What is predicted to make a nanobody bind better to a bacterial phosphohistidine phosphatase?

The target, a phosphohistidine phosphatase from Bacteria: MSSTTKTVLILRHAKSSWDTPSISDKDRPLNSRGQRDAPKVGQLLIEEQLVPDLILTSSAKRARQTANLVVGSSQYAHGITEVSQFYLAQPLAYMSYLSDLPDHYSRVMVIGHNPGLELLIDELTGCHETMPTAALAQVCLPIDNWPEILSLNNKNRGQLIRLWRPKETFIQ

The starting binder, a nanobody: QVQLQESGGGLVQPGGSLRLSCAASGTPFIGHSLGWYRQAPGKERELVASILGDSIITYAESVEGRFTISRDNVKNTLYLQMNSLKPEDTAMYYCRDWDDDSWGQGTQVTVSS

Predicted structure:
Amino acid sequence: MSSTTKTVLILRHAKSSWDTPSISDKDRPLNSRGQRDAPKVGQLLIEEQLVPDLILTSSAKRARQTANLVVGSSQYAHGITEVSQFYLAQPLAYMSYLSDLPDHYSRVMVIGHNPGLELLIDELTGCHETMPTAALAQVCLPIDNWPEILSLNNKNRGQLIRLWRPKETFIQ
Amino acid sequence: QVQLQESGGGLVQPGGSLRLSCAASGTPFIGHSLGWYRQAPGKERELVASILGDSIITYAESVEGRFTISRDNVKNTLYLQMNSLKPEDTAMYYCRDWDDDSWGQGTQVTVSS
């Protein structure tokens, strides 16, 4: 029997708008493409049986809107948790927050920004992947308890199971 | 989609300096999250420096204190000032716009005596 594992779903916010130049970066909303793509991620979660038991989102408006649209199409039955530390964050911000989670959470989604999310995948798995907007990564961690995420090394690295990119996944 | 063109590479001696430029054409990149990557022969492409949300700047540990990223929003140009260059800095350098999901074609920097 292998040990219990944790899953981290890493989602880059959907495409944002540049229509209003005076808006601060943090308040920039999704554009129409982002509004179409984000629900498809929620549908993908159902199809793949990957609906998370916790969704953590950056406080940026584009990330919060992505989270809301994913929830609306995914049958996720809980509240969305907004994490201000995820705004334009480096990997440590994600890993530190995850390290403090109650251990009964086993499949957690983080919604954030590049390059931090690409660097997070590299930190957790050693994989060097690009993540366009609305890309979703499924990472399996060989840990029983969330604090162990801070002790991963070359001998017990996480594994990138799948990476869904919109242009490859959402052809329609 | 924005088109990105790097310039300013070349051959320089160790300890020398270069300034790379990345000019955007078509759509302005004001407000975009932008960065510089580099790729040495036989190595993975690595992030060197970034400007996120107009104000958050990060550097790879290997270049911190030697390289400075900046942008000129009037000229629609991203810069990388590279000082105290080392042979290890030899690579093709690429401009990245994460908000447009675009790459430049690259400019070669070679540091050798």
């Amino acid at each position: 029997m292998s040990s219990t594992t944790k899953t981290v779903l890493i989602l880059r916010h959907a495409k944002s708008s540049w229509d209003t130049p005076s808006i601060s970066d943090k308040d920039r909303p999704l554009n129409s493409r982002g509004q179409r793509d984000a629900p498809k991620v929620g549908q993908l979660l159902i199809e793949e049986q990957l609906v998370p038991d916790l969704i953590l989102t950056s406080s940026a408006k584009r990330a919060r809107q992505t989270a809301n649209l994913v929830v609306g199409s995914s049958q996720y039955a809980h509240g969305i948790t907004e994490v201000s530390q995820f705004y334009l964050a480096q990997p440590l911000a994600y890993m530190s927050y995850l390290s403090d989670l109650p251990d009964h959470y086993s499949r957690v989604m983080v919604i954030g920004h590049n390059p931090g999310l690409e660097l997070l995948i590299d930190e957790l798995t050693g994989c060097h992947e690009t993540m366009p907007t609305a890309a979703l990564a499924q990472v399996c961690l060989p840990i029983d308890n969330w604090p162990e995420i801070l002790s991963l090394n070359n001998k017990n690295r996480g594994q990138l199971i799948r990476l869904w990119r919109p242009k490859e996944t959402f052809i329609q | 989609q924005v088109q990105l063109q790097e310039s300013g590479g070349g051959l320089v001696q160790p300890g020398g300096s270069l300034r790379l430029s990345c000019a955007a054409s078509g759509t302005p990149f004001i407000g975009h999250s932008l960065g510089w990557y580099r790729q040495a022969p036989g190595k993975e492409r690595e992030l060197v420096a970034s400007i996120l949300g107009d104000s958050i700047i990060t550097y790879a540990e290997s270049v911190e204190g030697r390289f400075t990223i900046s942008r000129d929003n009037v000229k629609n140009t991203l810069y990388l000032q590279m000082n105290s260059l080392k042979p290890e800095d030899t690579a093709m350098y690429y401009c990245r716009d994460w908000d447009d999901d675009s790459w430049g074609q690259g400019t070669q920097v070679t540091v050798s005596s």

Residues are numbered sequentially along each chain as shown, so the nanobody numbers follow no antibody scheme. The target belongs to a family of enzymes that remove phosphate from histidine side chains.

What does the binder face? The site is mostly loops, with W18, L88 and P115 offering nonpolar surface, R12 and R28 carrying positive charge, and D25 and E118 carrying negative charge. In the starting model, the nanobody's H32 in CDR1 lies against W18. Its framework adds E44 against H128 and L47 against P115. In CDR2, L52 sits on L88 and P115, I56 on L88, and T58 on Q90. In CDR3, W98 rests on N114 and P115 while its backbone hydrogen-bonds to R12; D99 touches W18, forms a salt bridge with R28, and hydrogen-bonds to K15 through its backbone.

Everything here is computed: a model generated the interfaces, and scoring them gave the predicted effects on binding, with no measurement behind either. Each variant below changes the current lead, meaning the best design so far, and replaces it only if it is predicted to be better.

1. What happens if the smallest residue in CDR1 gains a single methyl group? The substitution is G31A. G31 sits at the margin of the interface, only grazing the target's W18 and D25. The variant scores level with the starting design, so G31 stays. A31 makes the same light contact with the same two residues. A methyl group adds little size, which probably explains why little changes.

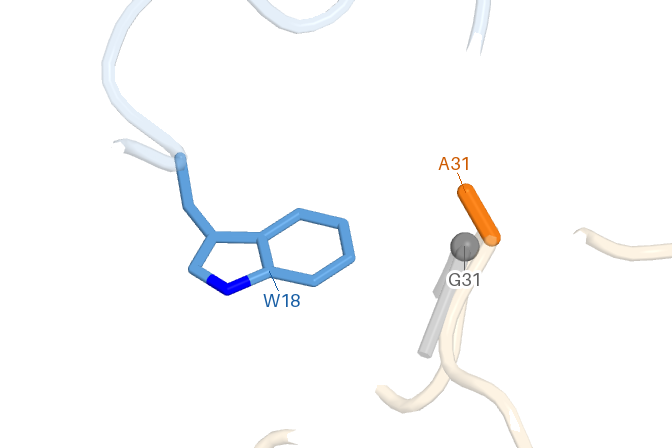
G31A in close-up, with the old side chain in gray, the new one in orange and the target's W18 in blue. Each close-up shows one of several predicted models, with close polar atoms joined by dashes; a bond that most other predictions lack is treated as absent in the text.

2. Can a CDR2 residue lose a methyl group and keep its hydroxyl without cost? The substitution is T58S. T58 lies against Q90 of the target. Predicted affinity is essentially unchanged, and T58 is kept. S58 now hydrogen-bonds to Q90, yet the score does not rise. Perhaps the new bond only offsets the contact lost with the smaller side chain.

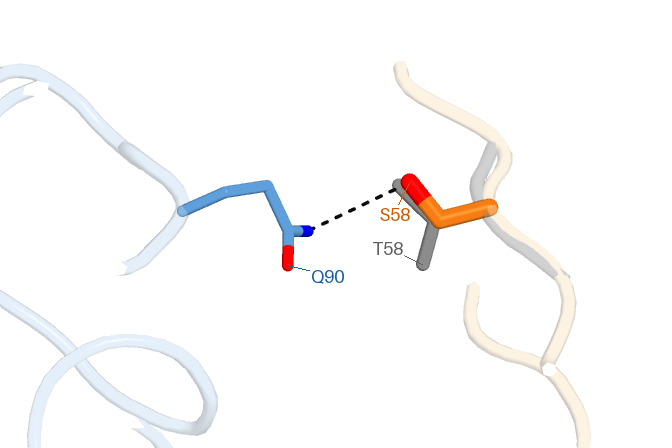
T58S in close-up, with the target's Q90.

3. What if the same position receives a large aromatic ring that also carries a hydroxyl? The substitution is T58Y, again replacing a threonine that touches Q90. This variant scores above the current lead and takes its place, so every later variant starts with Y58. The tyrosine still covers Q90, and its side chain gains a hydrogen bond to the backbone of L88. A likely reason is that tyrosine brings both greater reach and a polar group, where serine offered only the polar group.

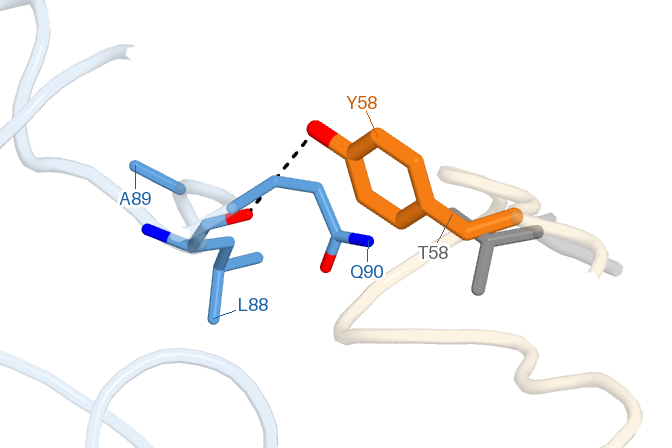
T58Y in close-up, with the target's L88, A89 and Q90.

4. If one aromatic residue faces another, does a bigger ring help? The substitution is H32W, in CDR1, where H32 rests on the target's W18. The complex is predicted to be strongly destabilized, and H32 remains. W32 still lies against W18, but elsewhere the binder's Y37 loses a hydrogen bond to E118. Tryptophan is much bulkier than histidine and may fit less well here, though the contacts explain the size of the drop only in part.

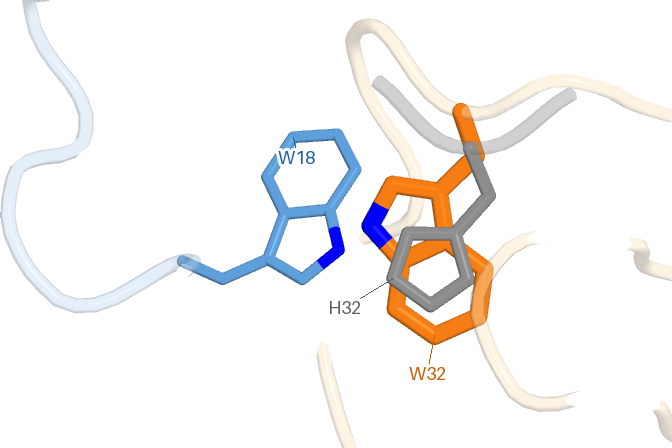
H32W in close-up, with the target's W18.

5. How much does one carbon matter in a nonpolar contact? The substitution is L52V, in CDR2, where L52 covers the target's L88 and P115. The variant scores far below the current lead, which keeps its leucine. V52 reaches the same two residues, but the surroundings shift: Y58 moves onto L119 and gives up its bond to the L88 backbone, while the binder's R96 comes close to the target's R12. Two positive charges near each other repel, which probably contributes to the loss.

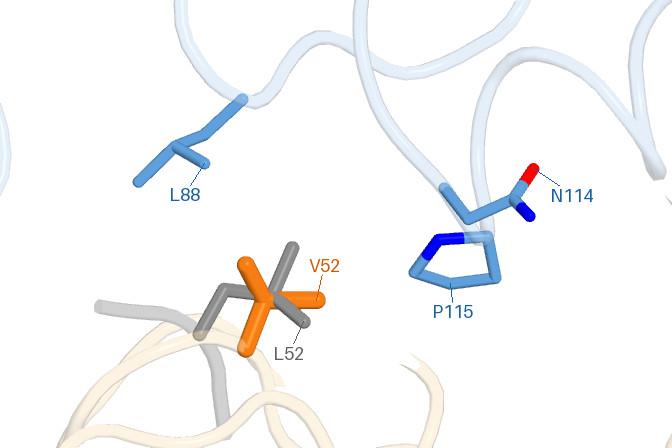
L52V in close-up, with the target's L88, N114 and P115.

6. Is it the ring of Y58 that counts, or the ring together with its hydroxyl? The substitution is Y58W. Y58 covers Q90 and hydrogen-bonds to the backbone of L88. Affinity is expected to be greatly reduced, and Y58 stays. W58 still covers Q90 but makes no bond to L88, and a new contact between the binder's D101 and P132 does not make up for it. Aromatic size alone seems insufficient; the tyrosine hydroxyl, which tryptophan lacks, probably matters.

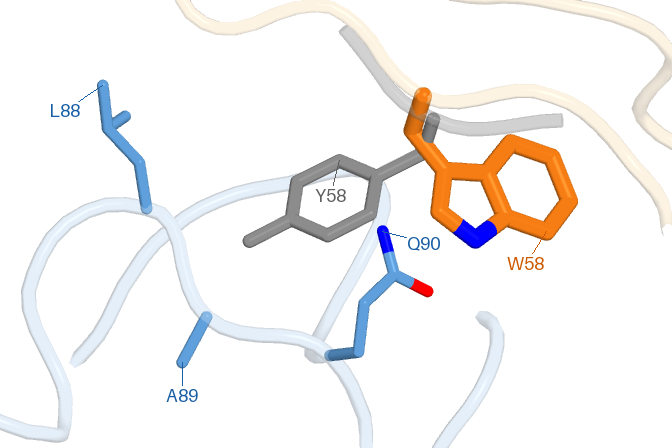
Y58W in close-up, with the target's L88, A89 and Q90.

7. Could a bare glycine in the middle of CDR2 be put to work with a polar side chain? The substitution is G53N. G53 makes only slight contact with D25 and L88. The variant is predicted to destabilize the complex, so the glycine is retained. N53 does settle against D25, but Y58 loses its hydrogen bond to the L88 backbone. The added bulk may disturb the neighboring contacts more than it contributes itself.

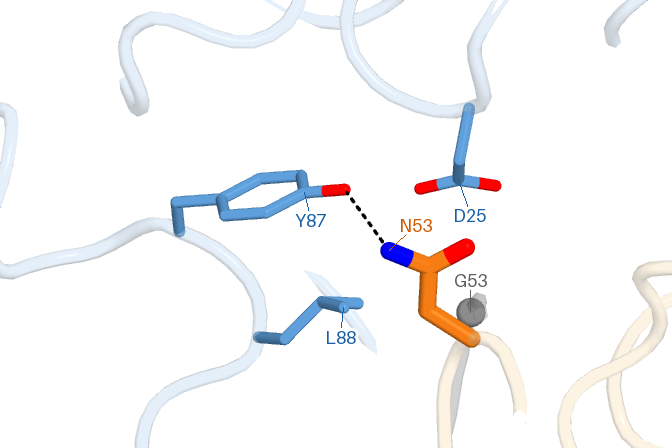
G53N in close-up, with the target's D25, Y87 and L88.

8. What if position 58 keeps a polar group but trades its ring for a negative charge? The substitution is Y58D, removing the side chain that covers Q90 and bonds to the L88 backbone. It scores below the current lead, and Y58 holds its place. D58 hydrogen-bonds to Q90, but the link to L88 is gone, as is the one from Y37 to E118. Aspartate is smaller than tyrosine and has no ring, so it probably cannot replace both of tyrosine's contacts.

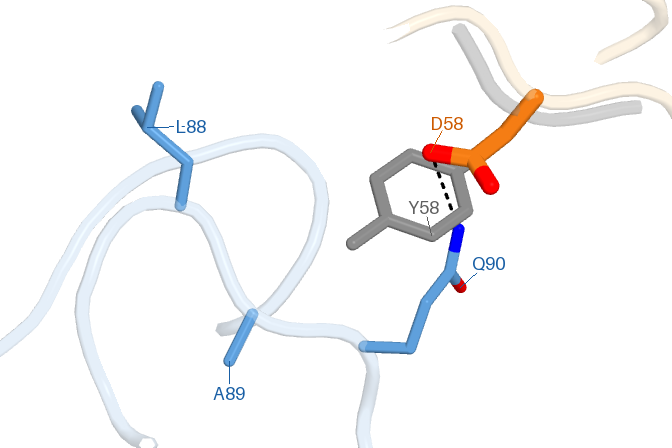
Y58D in close-up, with the target's L88, A89 and Q90.

9. Would a large nonpolar side chain serve better than asparagine at position 53? The substitution is G53F, again starting from a glycine that lightly brushes D25 and L88. Affinity is expected to fall sharply; G53 stays. F53 presses against D25, Y58 shifts onto L119, W98 bonds to E118, and D101 meets P132. Yet Y58 loses its bond to the L88 backbone, as it did with asparagine. Despite the longer list of contacts, bulk at this position again appears unwelcome.

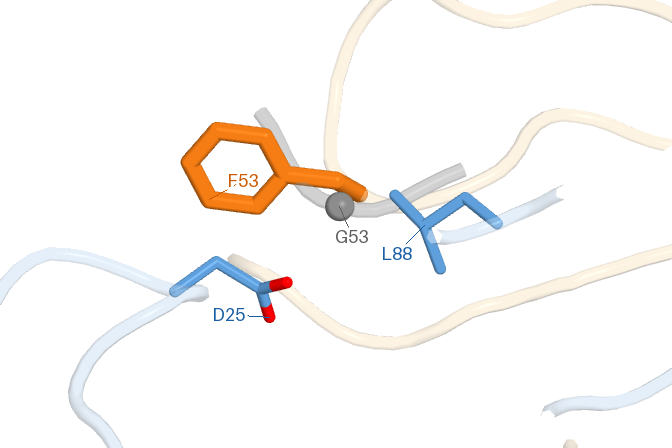
G53F in close-up, with the target's D25 and L88.

10. Might a smaller aromatic residue than tryptophan suit position 32? The substitution is H32Y, replacing the histidine that rests on W18. The model places this variant below the current lead, by a plain margin rather than a wide one, and H32 is kept. Y32 also lies against W18, while Y58 gives up its bond to the L88 backbone. Tyrosine too is larger than histidine, so size may again be the problem.

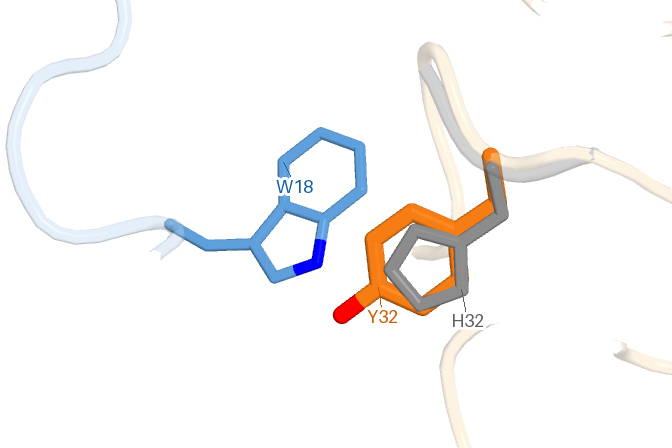
H32Y in close-up, with the target's W18.

11. Does position 31 accept something larger and more polar than alanine? The substitution is G31T, at the spot where glycine only skims W18 and D25. No real change in affinity is predicted, and G31 remains. T31 touches the same residues just as lightly. The bond from Y37 to E118 disappears, yet the score holds, so losing that bond need not be costly by itself. Being at the margin probably makes this position tolerant of small side chains.

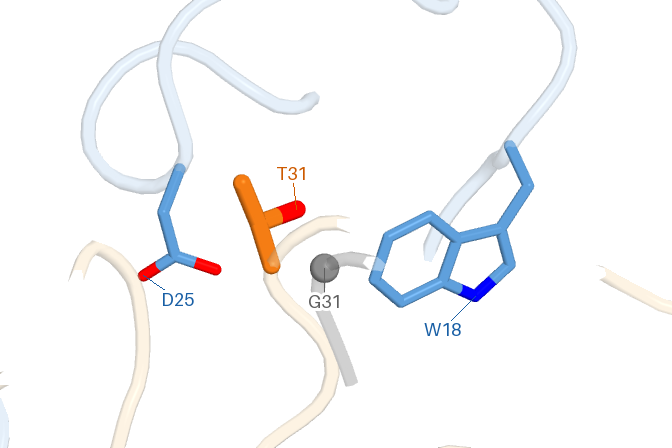
G31T in close-up, with the target's W18 and D25.

12. Can a serine near P115 be enlarged to reach further? The substitution is S50N, in CDR2, where S50 makes only marginal contact with P115. The variant is predicted to destabilize the complex, and S50 is kept. N50 meets P115 as marginally as serine did, and no other contact is seen to change. The contacts therefore do not explain this result.

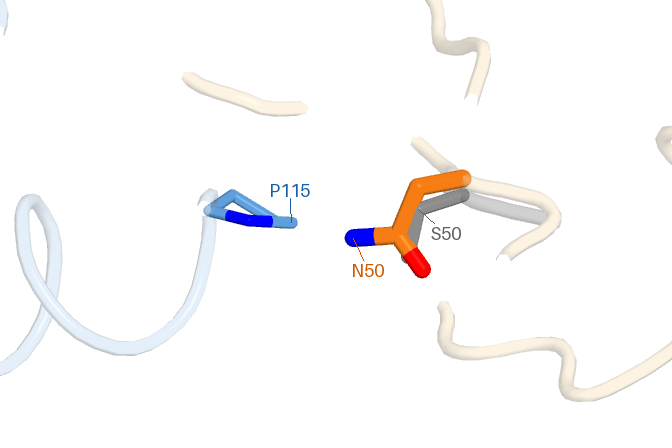
S50N in close-up, with the target's P115.

13. The binder's D54 lies near D25 of the target, so would removing one of two negative charges help? The substitution is D54I; D54 touches D25 only faintly. The answer is a score below that of the current lead, which keeps its aspartate. I54 has no lasting contact with the target. Isoleucine cannot form hydrogen bonds through its side chain, so a polar residue may be the better choice beside D25.

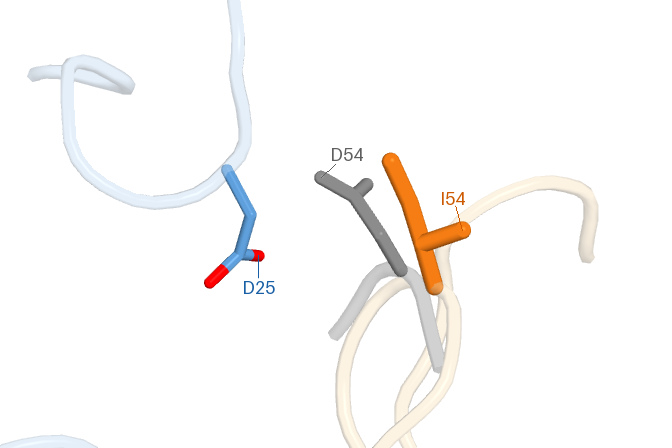
D54I in close-up, with the target's D25.

14. If valine is a carbon short at position 52, does isoleucine, with as many carbons as leucine, do better? The substitution is L52I, in the contact with L88 and P115. Its complex is predicted to be far less stable, and L52 stays. I52 keeps both contacts and W98 gains a bond to E118, but Y58 leaves both Q90 and the L88 backbone for L119, and R96 again approaches R12. Since isoleucine matches leucine in size, side-chain shape probably matters, along with the repulsion between the arginines.

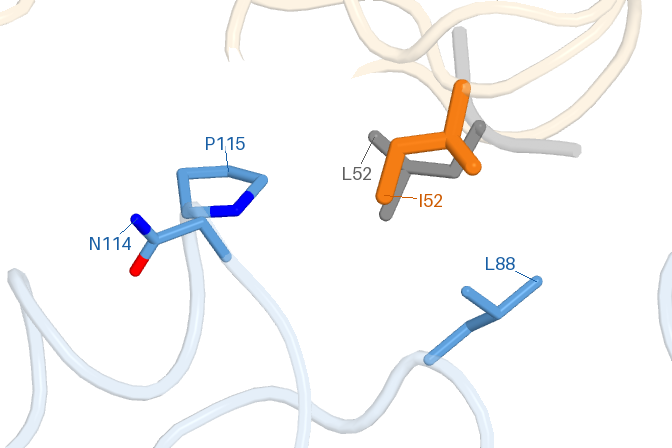
L52I in close-up, with the target's L88, N114 and P115.

15. Can a residue that touches nothing on the target still matter? The substitution is S55D, in CDR2, where S55 has no lasting contact. This variant is expected to enhance affinity, and it becomes the current lead, carrying D55 alongside Y58. D55 does not touch the target either. Its neighbor D54, however, now lies against D25 and hydrogen-bonds to that residue's backbone, while Y37 loses its bond to E118. The benefit is probably indirect, by way of D54.

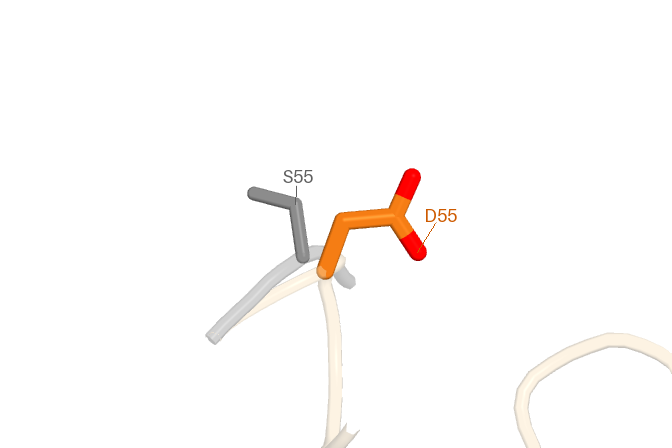
S55D in close-up, with no target residue near enough to be drawn.

The last lead is the overall best, differing from the starting design by T58Y and S55D and predicted to bind far better: QVQLQESGGGLVQPGGSLRLSCAASGTPFIGHSLGWYRQAPGKERELVASILGDDIIYYAESVEGRFTISRDNVKNTLYLQMNSLKPEDTAMYYCRDWDDDSWGQGTQVTVSS

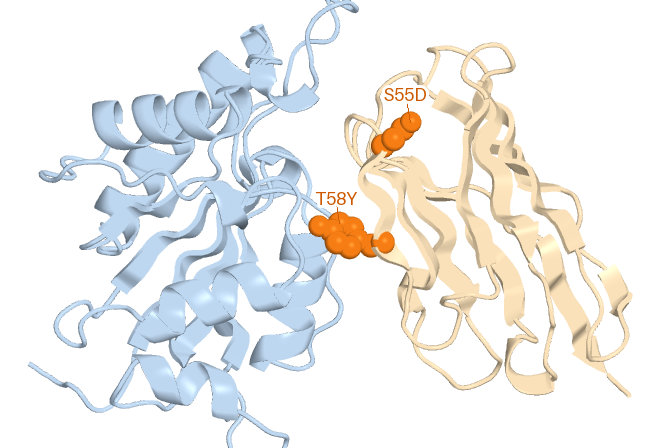
The whole final complex, with the target in pale blue, the binder in pale orange, and the side chains that differ from the start, Y58 and D55, as orange spheres.

What, then, does this target want from a binder? The predictions favor a tyrosine at position 58, whose ring covers Q90 while its side chain bonds to the L88 backbone; serine, threonine, tryptophan and aspartate all do less well. They favor leucine at 52 against L88 and P115, since both valine and isoleucine cost a great deal. At 32, histidine against W18 is preferred to either larger aromatic tried. Position 54 seems to want a polar side chain that can bond to the D25 backbone, and an aspartate at 55 appears to support it, though each of these rests on a single substitution.

Some contacts were never tested but persist from start to finish: L47 and W98 on P115, I56 on L88, E44 on H128, and D99 paired with R28. The final model also pairs D101 with R12, a contact that cannot be credited to either substitution alone. Acidic side chains facing these arginines make sense by charge.

What should be avoided? Side chains at 53, where both replacements for glycine scored lower; asparagine at 50, for reasons the contacts do not show; and, probably, positive charge near R12. Position 31 tolerates small changes but has yet to reward one. Above all, a new contact is no guarantee of a better score: several variants gained one and still fell behind, often as Y58 lost its hold on L88.